# A nanobody against ClpS, mutant by mutant

The binder covers a surface of ClpS, the bacterial ATP-dependent Clp protease adapter protein, where a loop meets neighbouring helices and acidic residues lie beside hydrophobic ones.

Target sequence: MAHETPKTGGEVLEKPKPKSKRPEMFKVVLLNDDYTTMEFVVHVLQAVFNKPAPDAYRIMMQIHVKGRGICGVYTYEIAETKVSAVHAMAQDEGFPLRATIEEA

Starting nanobody sequence: EVQLVESGGGLVQPGGSLTLSCAASGFTFSISYMAWYRQAPGKKRELVAGIDILDVADYDDSVKGRFTISRDNAKNSVYLQMNSLRAEDTAVYYCARVLFGMGGRVDIVWGQGTLVTVSS

This is the structural model for those sequences.
Amino acid sequence: MAHETPKTGGEVLEKPKPKSKRPEMFKVVLLNDDYTTMEFVVHVLQAVFNKPAPDAYRIMMQIHVKGRGICGVYTYEIAETKVSAVHAMAQDEGFPLRATIEEA
Amino acid sequence: EVQLVESGGGLVQPGGSLTLSCAASGFTFSISYMAWYRQAPGKKRELVAGIDILDVADYDDSVKGRFTISRDNAKNSVYLQMNSLRAEDTAVYYCARVLFGMGGRVDIVWGQGTLVTVSS
């Protein structure tokens, strides 16, 4: 195998660069539905995402008006944990609230 | 099963005071919007005061400065302190759980009501 043989003369050797498009950070997003209560969404934003009250209400209104809202940016493992917490809390109250993970 | 049980209604003279209480059960009280409504004879049921999960209160203009809504999550209870009562405050007062749906729908669960009569 002579593929790695050094070249002589004026030739420039280029090595392929590895492509990495993997983000290190992820958004957790809440999705709107017709049945979850506004107060429950505010509660989730405070309990799971540690939002102060003004921010929790602002994000809840974004979800209501725009169909979705960003709750925070985390590593993938933390984002998964927060999604699971949202779904567990929603199931306990009988609400269909969903959270998803997106690349930051 | 959701239950809202009001108490504290009665007969009072103008300028007097009453405290209404509402004991709640069958739902997670601490994450629920609670309110007092009233219905005078021949009139529609109207919002008097509401209180959110952060204890932020809102009032109908006709009762501002005279009525105070409060909640006690440890007792699953909501209260209405009514001061400087007037004849026009005569009504059946209802405790309510208000469900503000994220889709814009509003559903209300009512208590049985308690009568407040303010007679001159």

All structures and binding outcomes here are computed predictions, not laboratory measurements. Numbering is sequential along each chain and follows no antibody scheme.

The binder's CDR1 loop lies near target H43 and E93, CDR2 reaches target V42 and Y57, and CDR3 runs along the target loop from N32 to T37. Each mutant is made from, and compared with, the baseline: the best design so far.

## I31V and M102S

True or false: I31V with M102S would boost affinity. False; predicted affinity falls sharply, and the baseline stands.

In the baseline, binder I31 rests against target F40, H43 and E93, while binder M102 nestles among target M38, V41, M60 and I63. Both mutations remove hydrophobic bulk, a plausible cost. The mutant cannot be placed reliably on the target, however, so its contacts are unknown and neither mutation can be singled out.

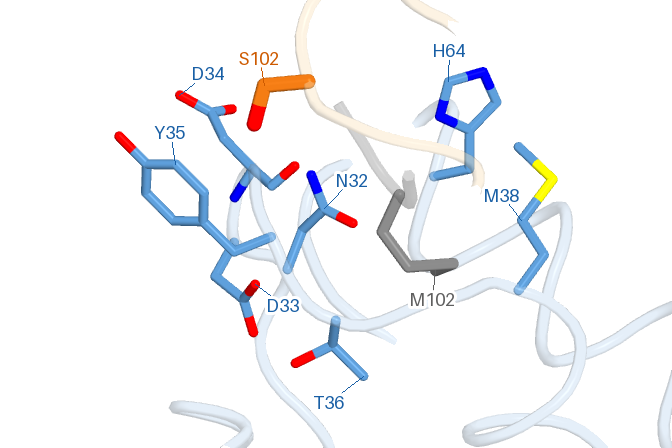
M102S laid onto the baseline pose, with the old side chain gray, the new one orange and target residues, including T36, M38 and H64, blue. Throughout, dashed lines are the polar contacts of just the one model drawn; the text counts only contacts that most of the models share.

## G104Y

How would you describe the impact of G104Y on binding? Strongly negative, by prediction, so it is dropped.

Binder G104 in CDR3 only grazes target H64, whereas tyrosine presses against it. That added contact does not explain the loss. The loop may have trouble accommodating a bulky side chain here.

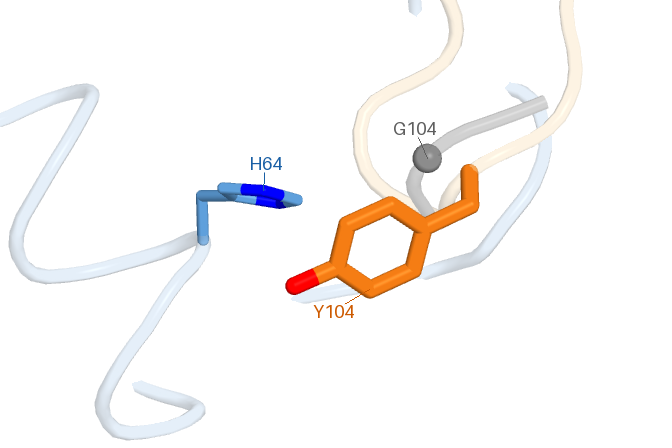
G104Y beside target H64.

## G101R

After G101R, does binding go down? No, it is predicted to go up, and this mutant becomes the baseline.

Binder G101 in CDR3 merely skims target D34, T36, T37 and M38. Arginine lies against target Y35 and hydrogen-bonds to its backbone. The gain probably comes from gripping a loop that glycine, lacking a side chain, can hardly engage.

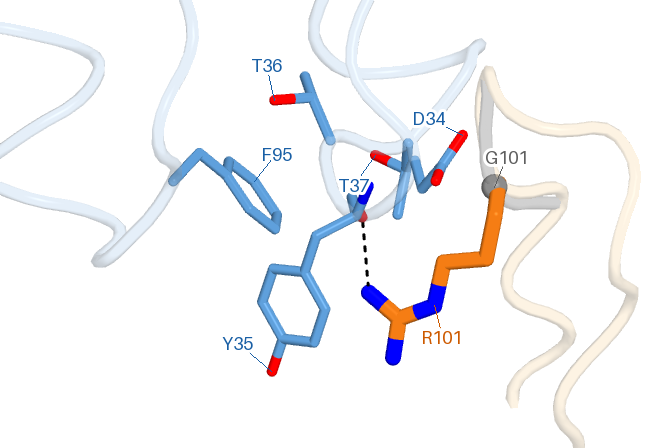
G101R near target D34, Y35, T36 and T37.

## M102V and G103N

Should we worry that M102V with G103N might harm binding? Yes, binding is predicted to worsen, and neither is kept.

Valine at binder 102 retains the backbone hydrogen bond to target T36 but loses methionine's contacts with target M38, V41 and M60. At binder 103, asparagine trades a backbone bond with target D33 for bonds to N32 and D34. These polar contacts apparently do not make up for the lost packing.

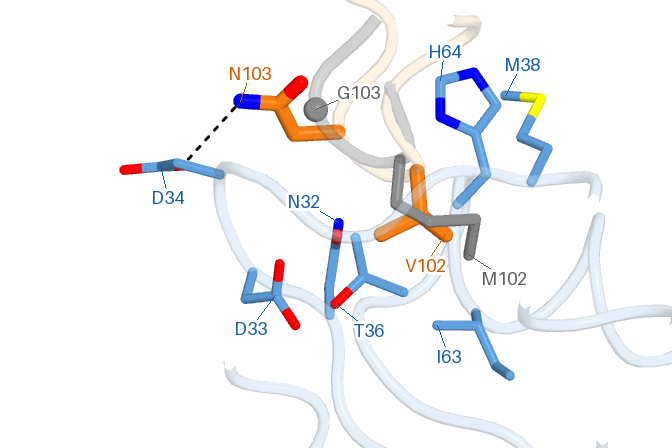
M102V and G103N near target N32, D34, T36 and H64.

## F100L and R101N

Suppose someone swaps in F100L and R101N. Is that an upgrade? No, it is a large predicted downgrade, and the baseline holds.

Like phenylalanine, leucine at binder 100 touches target M38 and bonds to its backbone. The short asparagine at binder 101 loses arginine's hold on target Y35. That loss may matter, but so may removing the aromatic ring.

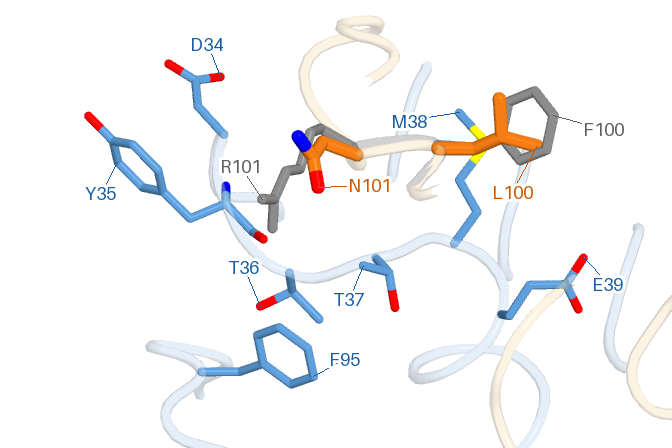
F100L and R101N near target Y35, M38 and E39.

## I53K and G104I

Are I53K and G104I likely to make the binder stickier? No, it is expected to be far less sticky, so both are discarded.

Binder I53 in CDR2 sits against target E39, V42 and H43. Lysine exchanges this packing for a hydrogen bond to target Q46, while isoleucine at binder 104 finds no lasting partner. Binder I31, Y33 and D52 also lose contact with target E93, E39 and Y57, respectively, suggesting that the pair unsettles the wider interface.

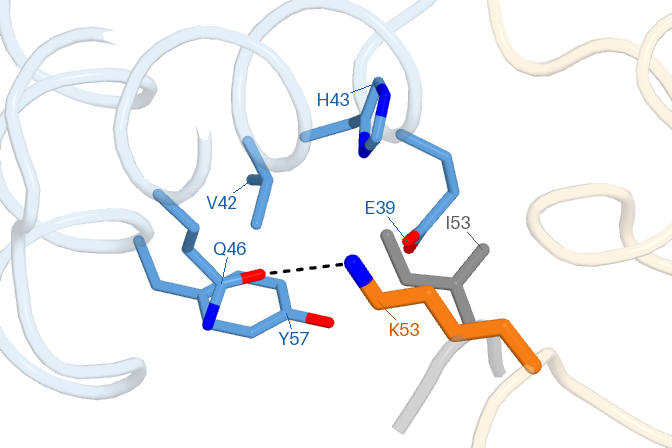
I53K near target E39, V42, H43 and Q46.

## M102V

True or false: M102V alone would raise affinity. False; computed affinity drops, and methionine stays.

Binder V102 keeps backbone hydrogen bonds to target T36 and H64 and much of the packing, but no longer reaches target M60. The bond to target N32 passes to binder G103. Methionine's long, flexible side chain probably fills this hydrophobic pocket better than a short, branched one.

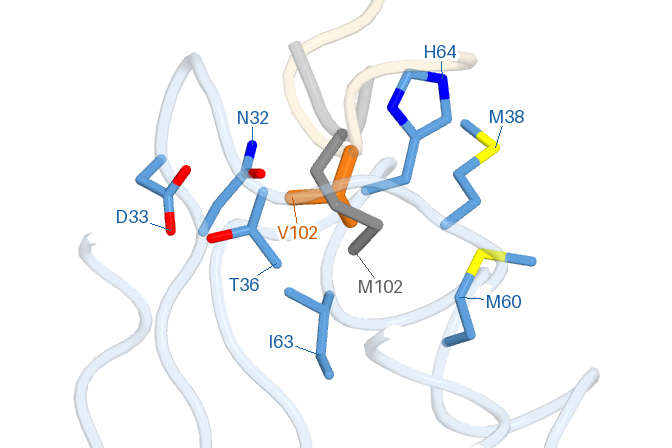
M102V near target M38, M60, I63 and H64.

## F100K and R101Q

What impact do F100K and R101Q have on binding? A negligible one, by prediction, leaving the baseline unchanged.

Lysine at binder 100 preserves the packing and backbone bond with target M38 and adds a salt bridge to target E39. Glutamine at binder 101 still leans on target Y35 but loses the hydrogen bond. Nearby, binder G103 gains a backbone bond to target D34 as binder M102 loses its bond to target N32. Gains and losses may cancel.

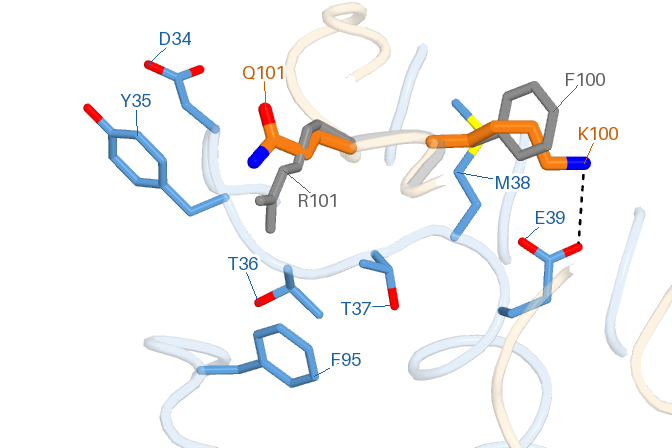
F100K and R101Q near target Y35, M38 and E39.

## D52N and L54V

Does binding weaken after D52N and L54V? No, modelled binding improves, and both join R101 in the new baseline.

In CDR2, asparagine at binder 52 keeps the hydrogen bond to target Y57. Valine at binder 54 stays against target A53 but gives up leucine's contact with Y57. These contacts do not explain the gain. Removing a negative charge near target E39 could help, though neither mutation is tested alone.

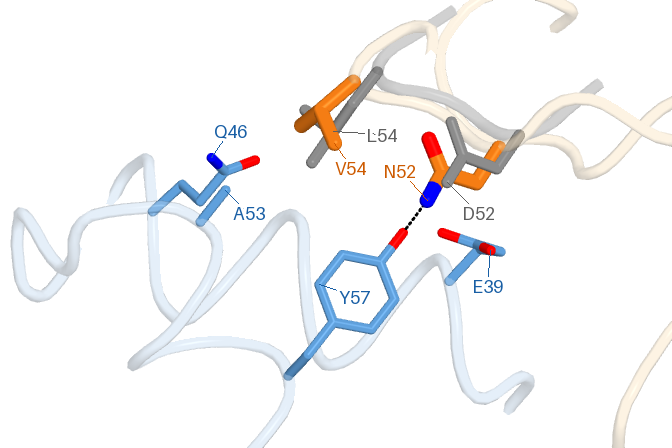
D52N and L54V near target E39, A53 and Y57.

## R101S

Is there reason to fear that R101S wrecks binding? No, it seems to leave predicted binding alone. The baseline keeps arginine.

Serine at binder 101 lets go of target Y35 and hydrogen-bonds to the backbone of target D34 instead. This suggests that engaging the loop matters more than arginine's length or charge.

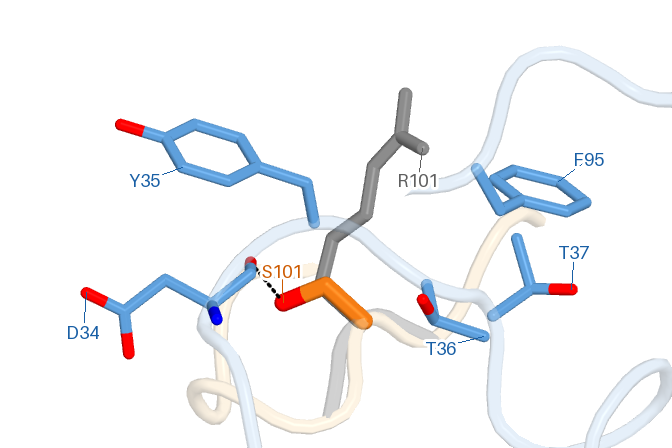
R101S near target D34 and Y35.

## I31K and V54I

Would swapping in I31K and V54I be an upgrade? No, the prediction is a steep downgrade, and neither carries forward.

Lysine at binder 31 forms a salt bridge with target E93 and still meets H43, but loses F40. Isoleucine at binder 54 shifts contact from target A53 to Y57. Lost hydrophobic packing on F40 is a plausible cause, although the pairing prevents a firm assignment.

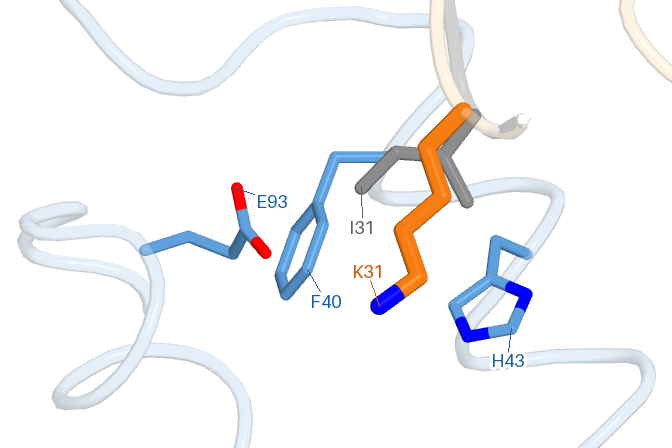
I31K near target F40, H43 and E93.

## D55G

Is D55G likely to tighten the binder's grip? No, binding is expected to stay about level, so the baseline remains.

Neither aspartate nor glycine at binder 55 makes a sustained contact with the target, which probably explains the indifference. A residue can belong to a CDR without being part of the interface.

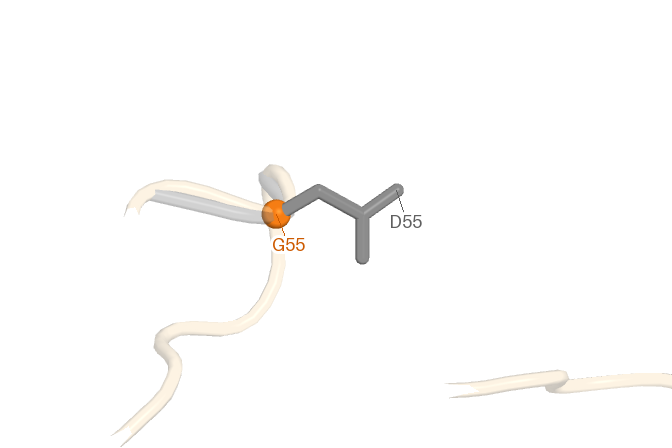
D55G, with no target residue close enough to be drawn.

## Y33F and R101K

True or false: Y33F with R101K would increase affinity. False; predicted affinity stays about the same, and neither is adopted.

Phenylalanine at binder 33 rests on target E39 as tyrosine does, so the hydroxyl looks dispensable. Lysine at binder 101 loses the hydrogen bond but lies along target Y35 and T37, apparently another adequate way to hold the loop.

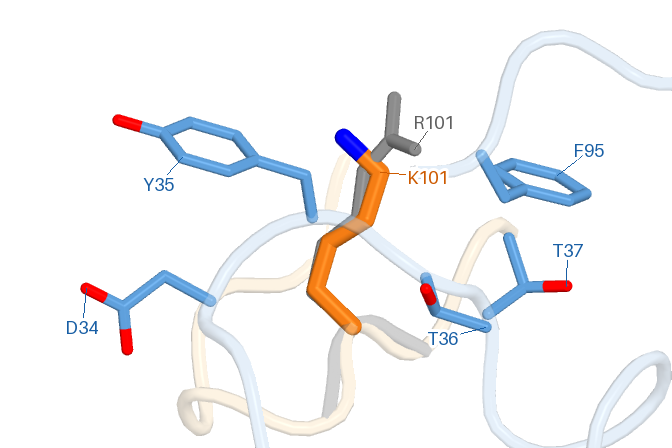
R101K near target Y35 and T37.

## I31F and R101P

How do I31F and R101P affect binding? Very negatively, according to the prediction, so both are set aside.

Phenylalanine at binder 31 keeps isoleucine's target partners, F40, H43 and E93. Proline at binder 101 only brushes the target loop. Binder M102 loses its bond to target N32 and its packing against T36, and binder G103 switches from target D33 to D34. Proline's constrained backbone may distort CDR3, though the larger ring at 31 could also contribute.

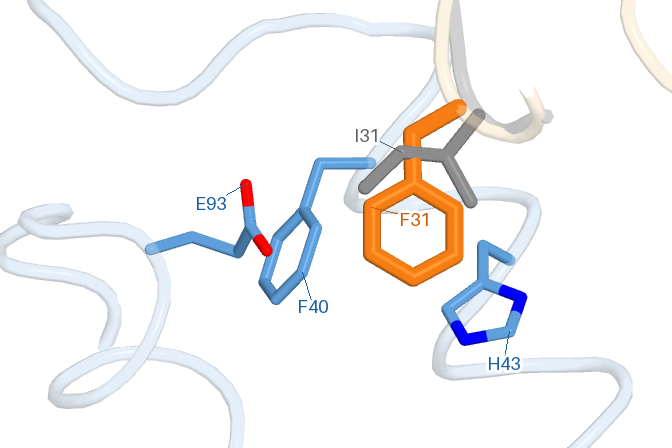
I31F near target F40, H43 and E93.

## G104S

Does binding fall after G104S? No, computed binding holds roughly level, and the baseline retains glycine.

Serine at binder 104 makes the same glancing contact with target H64, and binder M102 loses its backbone bond to target N32 at no evident cost. Set beside the tyrosine result, this suggests that the position suits small residues.

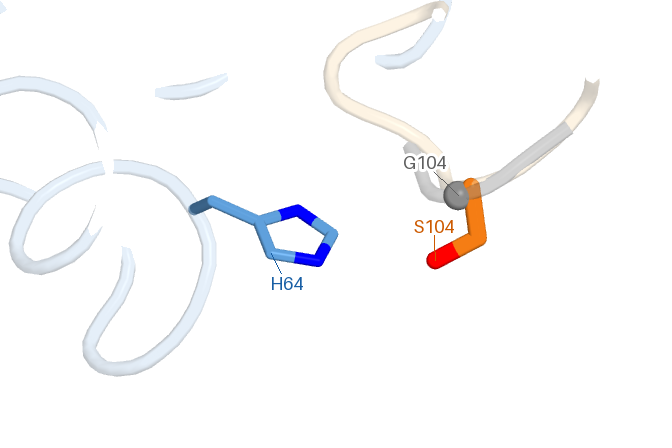
G104S beside target H64.

## I31R

Should I31R make us worry about binding? Yes, binding is predicted to weaken, so isoleucine stays.

Arginine at binder 31 gains a hydrogen bond to target H43 and a salt bridge to E93, yet loses target F40, just as lysine does. With no accompanying mutation, this is better evidence that hydrophobic fit here is worth more than charge pairing.

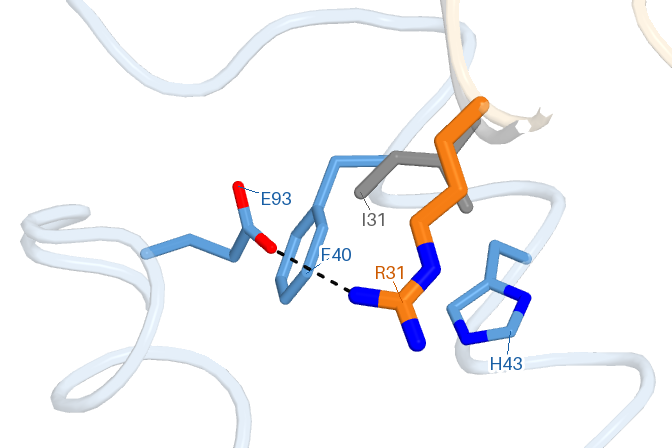
I31R near target F40, H43 and E93.

## V54Y and F100L

Suppose V54Y and F100L go in together. Is binding upgraded? No, it takes a large predicted downgrade, and the baseline stands.

Tyrosine at binder 54 spreads beyond target A53 to V42, Q46 and Y57, hydrogen-bonding to Q46. Meanwhile binder I53 loses target V42, perhaps through crowding. Binder L100 keeps the contacts with target M38, but both mutants containing it fare much worse, which makes it suspect without isolating its effect.

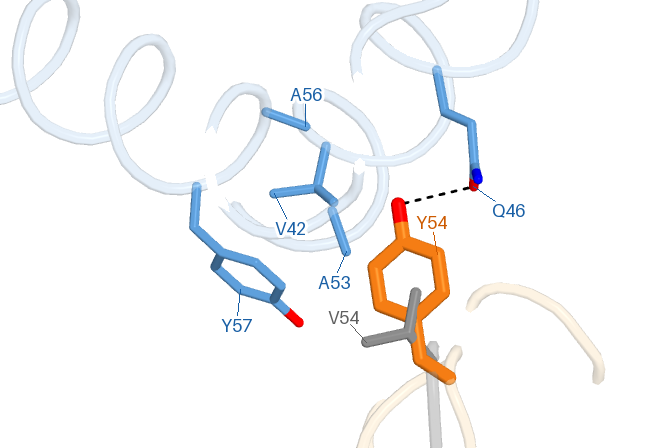
V54Y near target V42, Q46, A53 and Y57.

## V54N

Is V54N likely to make the binder stickier? No, modelled binding is essentially unchanged, and valine is retained.

Asparagine at binder 54 stays against target A53 and adds a hydrogen bond to target Q46. That bond may only repay the cost of pulling water away from the polar groups.

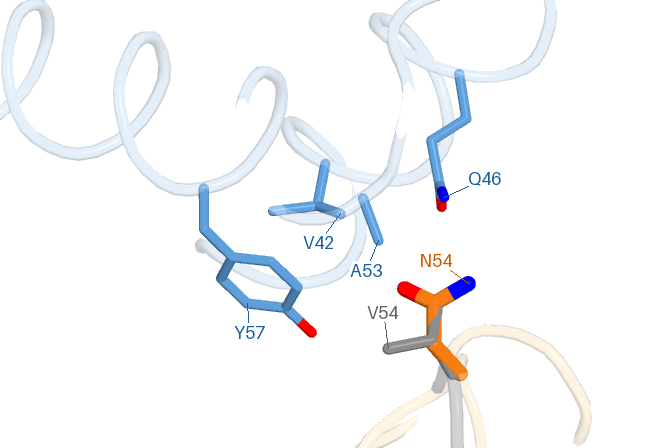
V54N near target Q46 and A53.

## The design with D52N, L54V and G101R

The best design overall carries D52N, L54V and G101R, and its predicted binding is far better than that of the start.

Final sequence: EVQLVESGGGLVQPGGSLTLSCAASGFTFSISYMAWYRQAPGKKRELVAGINIVDVADYDDSVKGRFTISRDNAKNSVYLQMNSLRAEDTAVYYCARVLFRMGGRVDIVWGQGTLVTVSS

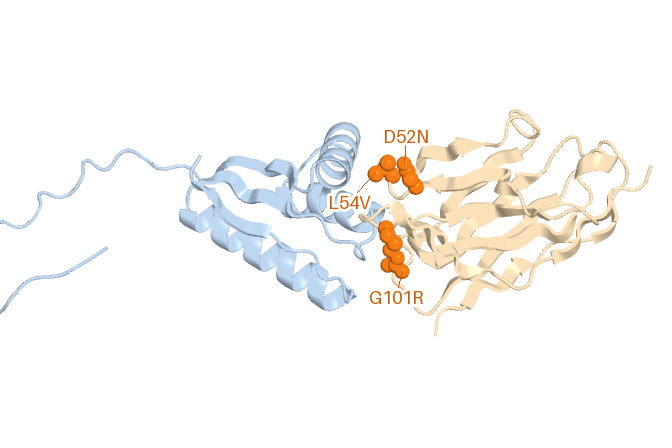
The final complex, with the target pale blue, the binder pale orange and the side chains changed by D52N, L54V and G101R as orange spheres.

## What ClpS wants from a binder

The predictions favor a CDR3 that hydrogen-bonds to the backbone of target D33, T36 and M38 while placing binder M102 in the hydrophobic pocket that includes target M60. Binder 101 should engage target D34 or Y35: arginine and serine both serve, and lysine and glutamine are tolerated in paired mutants. Binder 100 covers target M38 with phenylalanine, or possibly lysine, and binder 104 does best when small.

On the helices, the predictions favor binder I31 against target F40 and binder I53 against target V42 and H43. Beside them, they favor binder N52 bonded to target Y57, together with a compact valine or asparagine at binder 54.

The same predictions argue against valine at binder 102, arginine at 31, tyrosine at 104 and a return to glycine at 101. Lysine at binder 31 or 53, tyrosine at 54, leucine at 100 and proline or asparagine at 101 also look risky, though they appear only in pairs. On this surface, an added polar contact is not expected to make up for lost hydrophobic fit.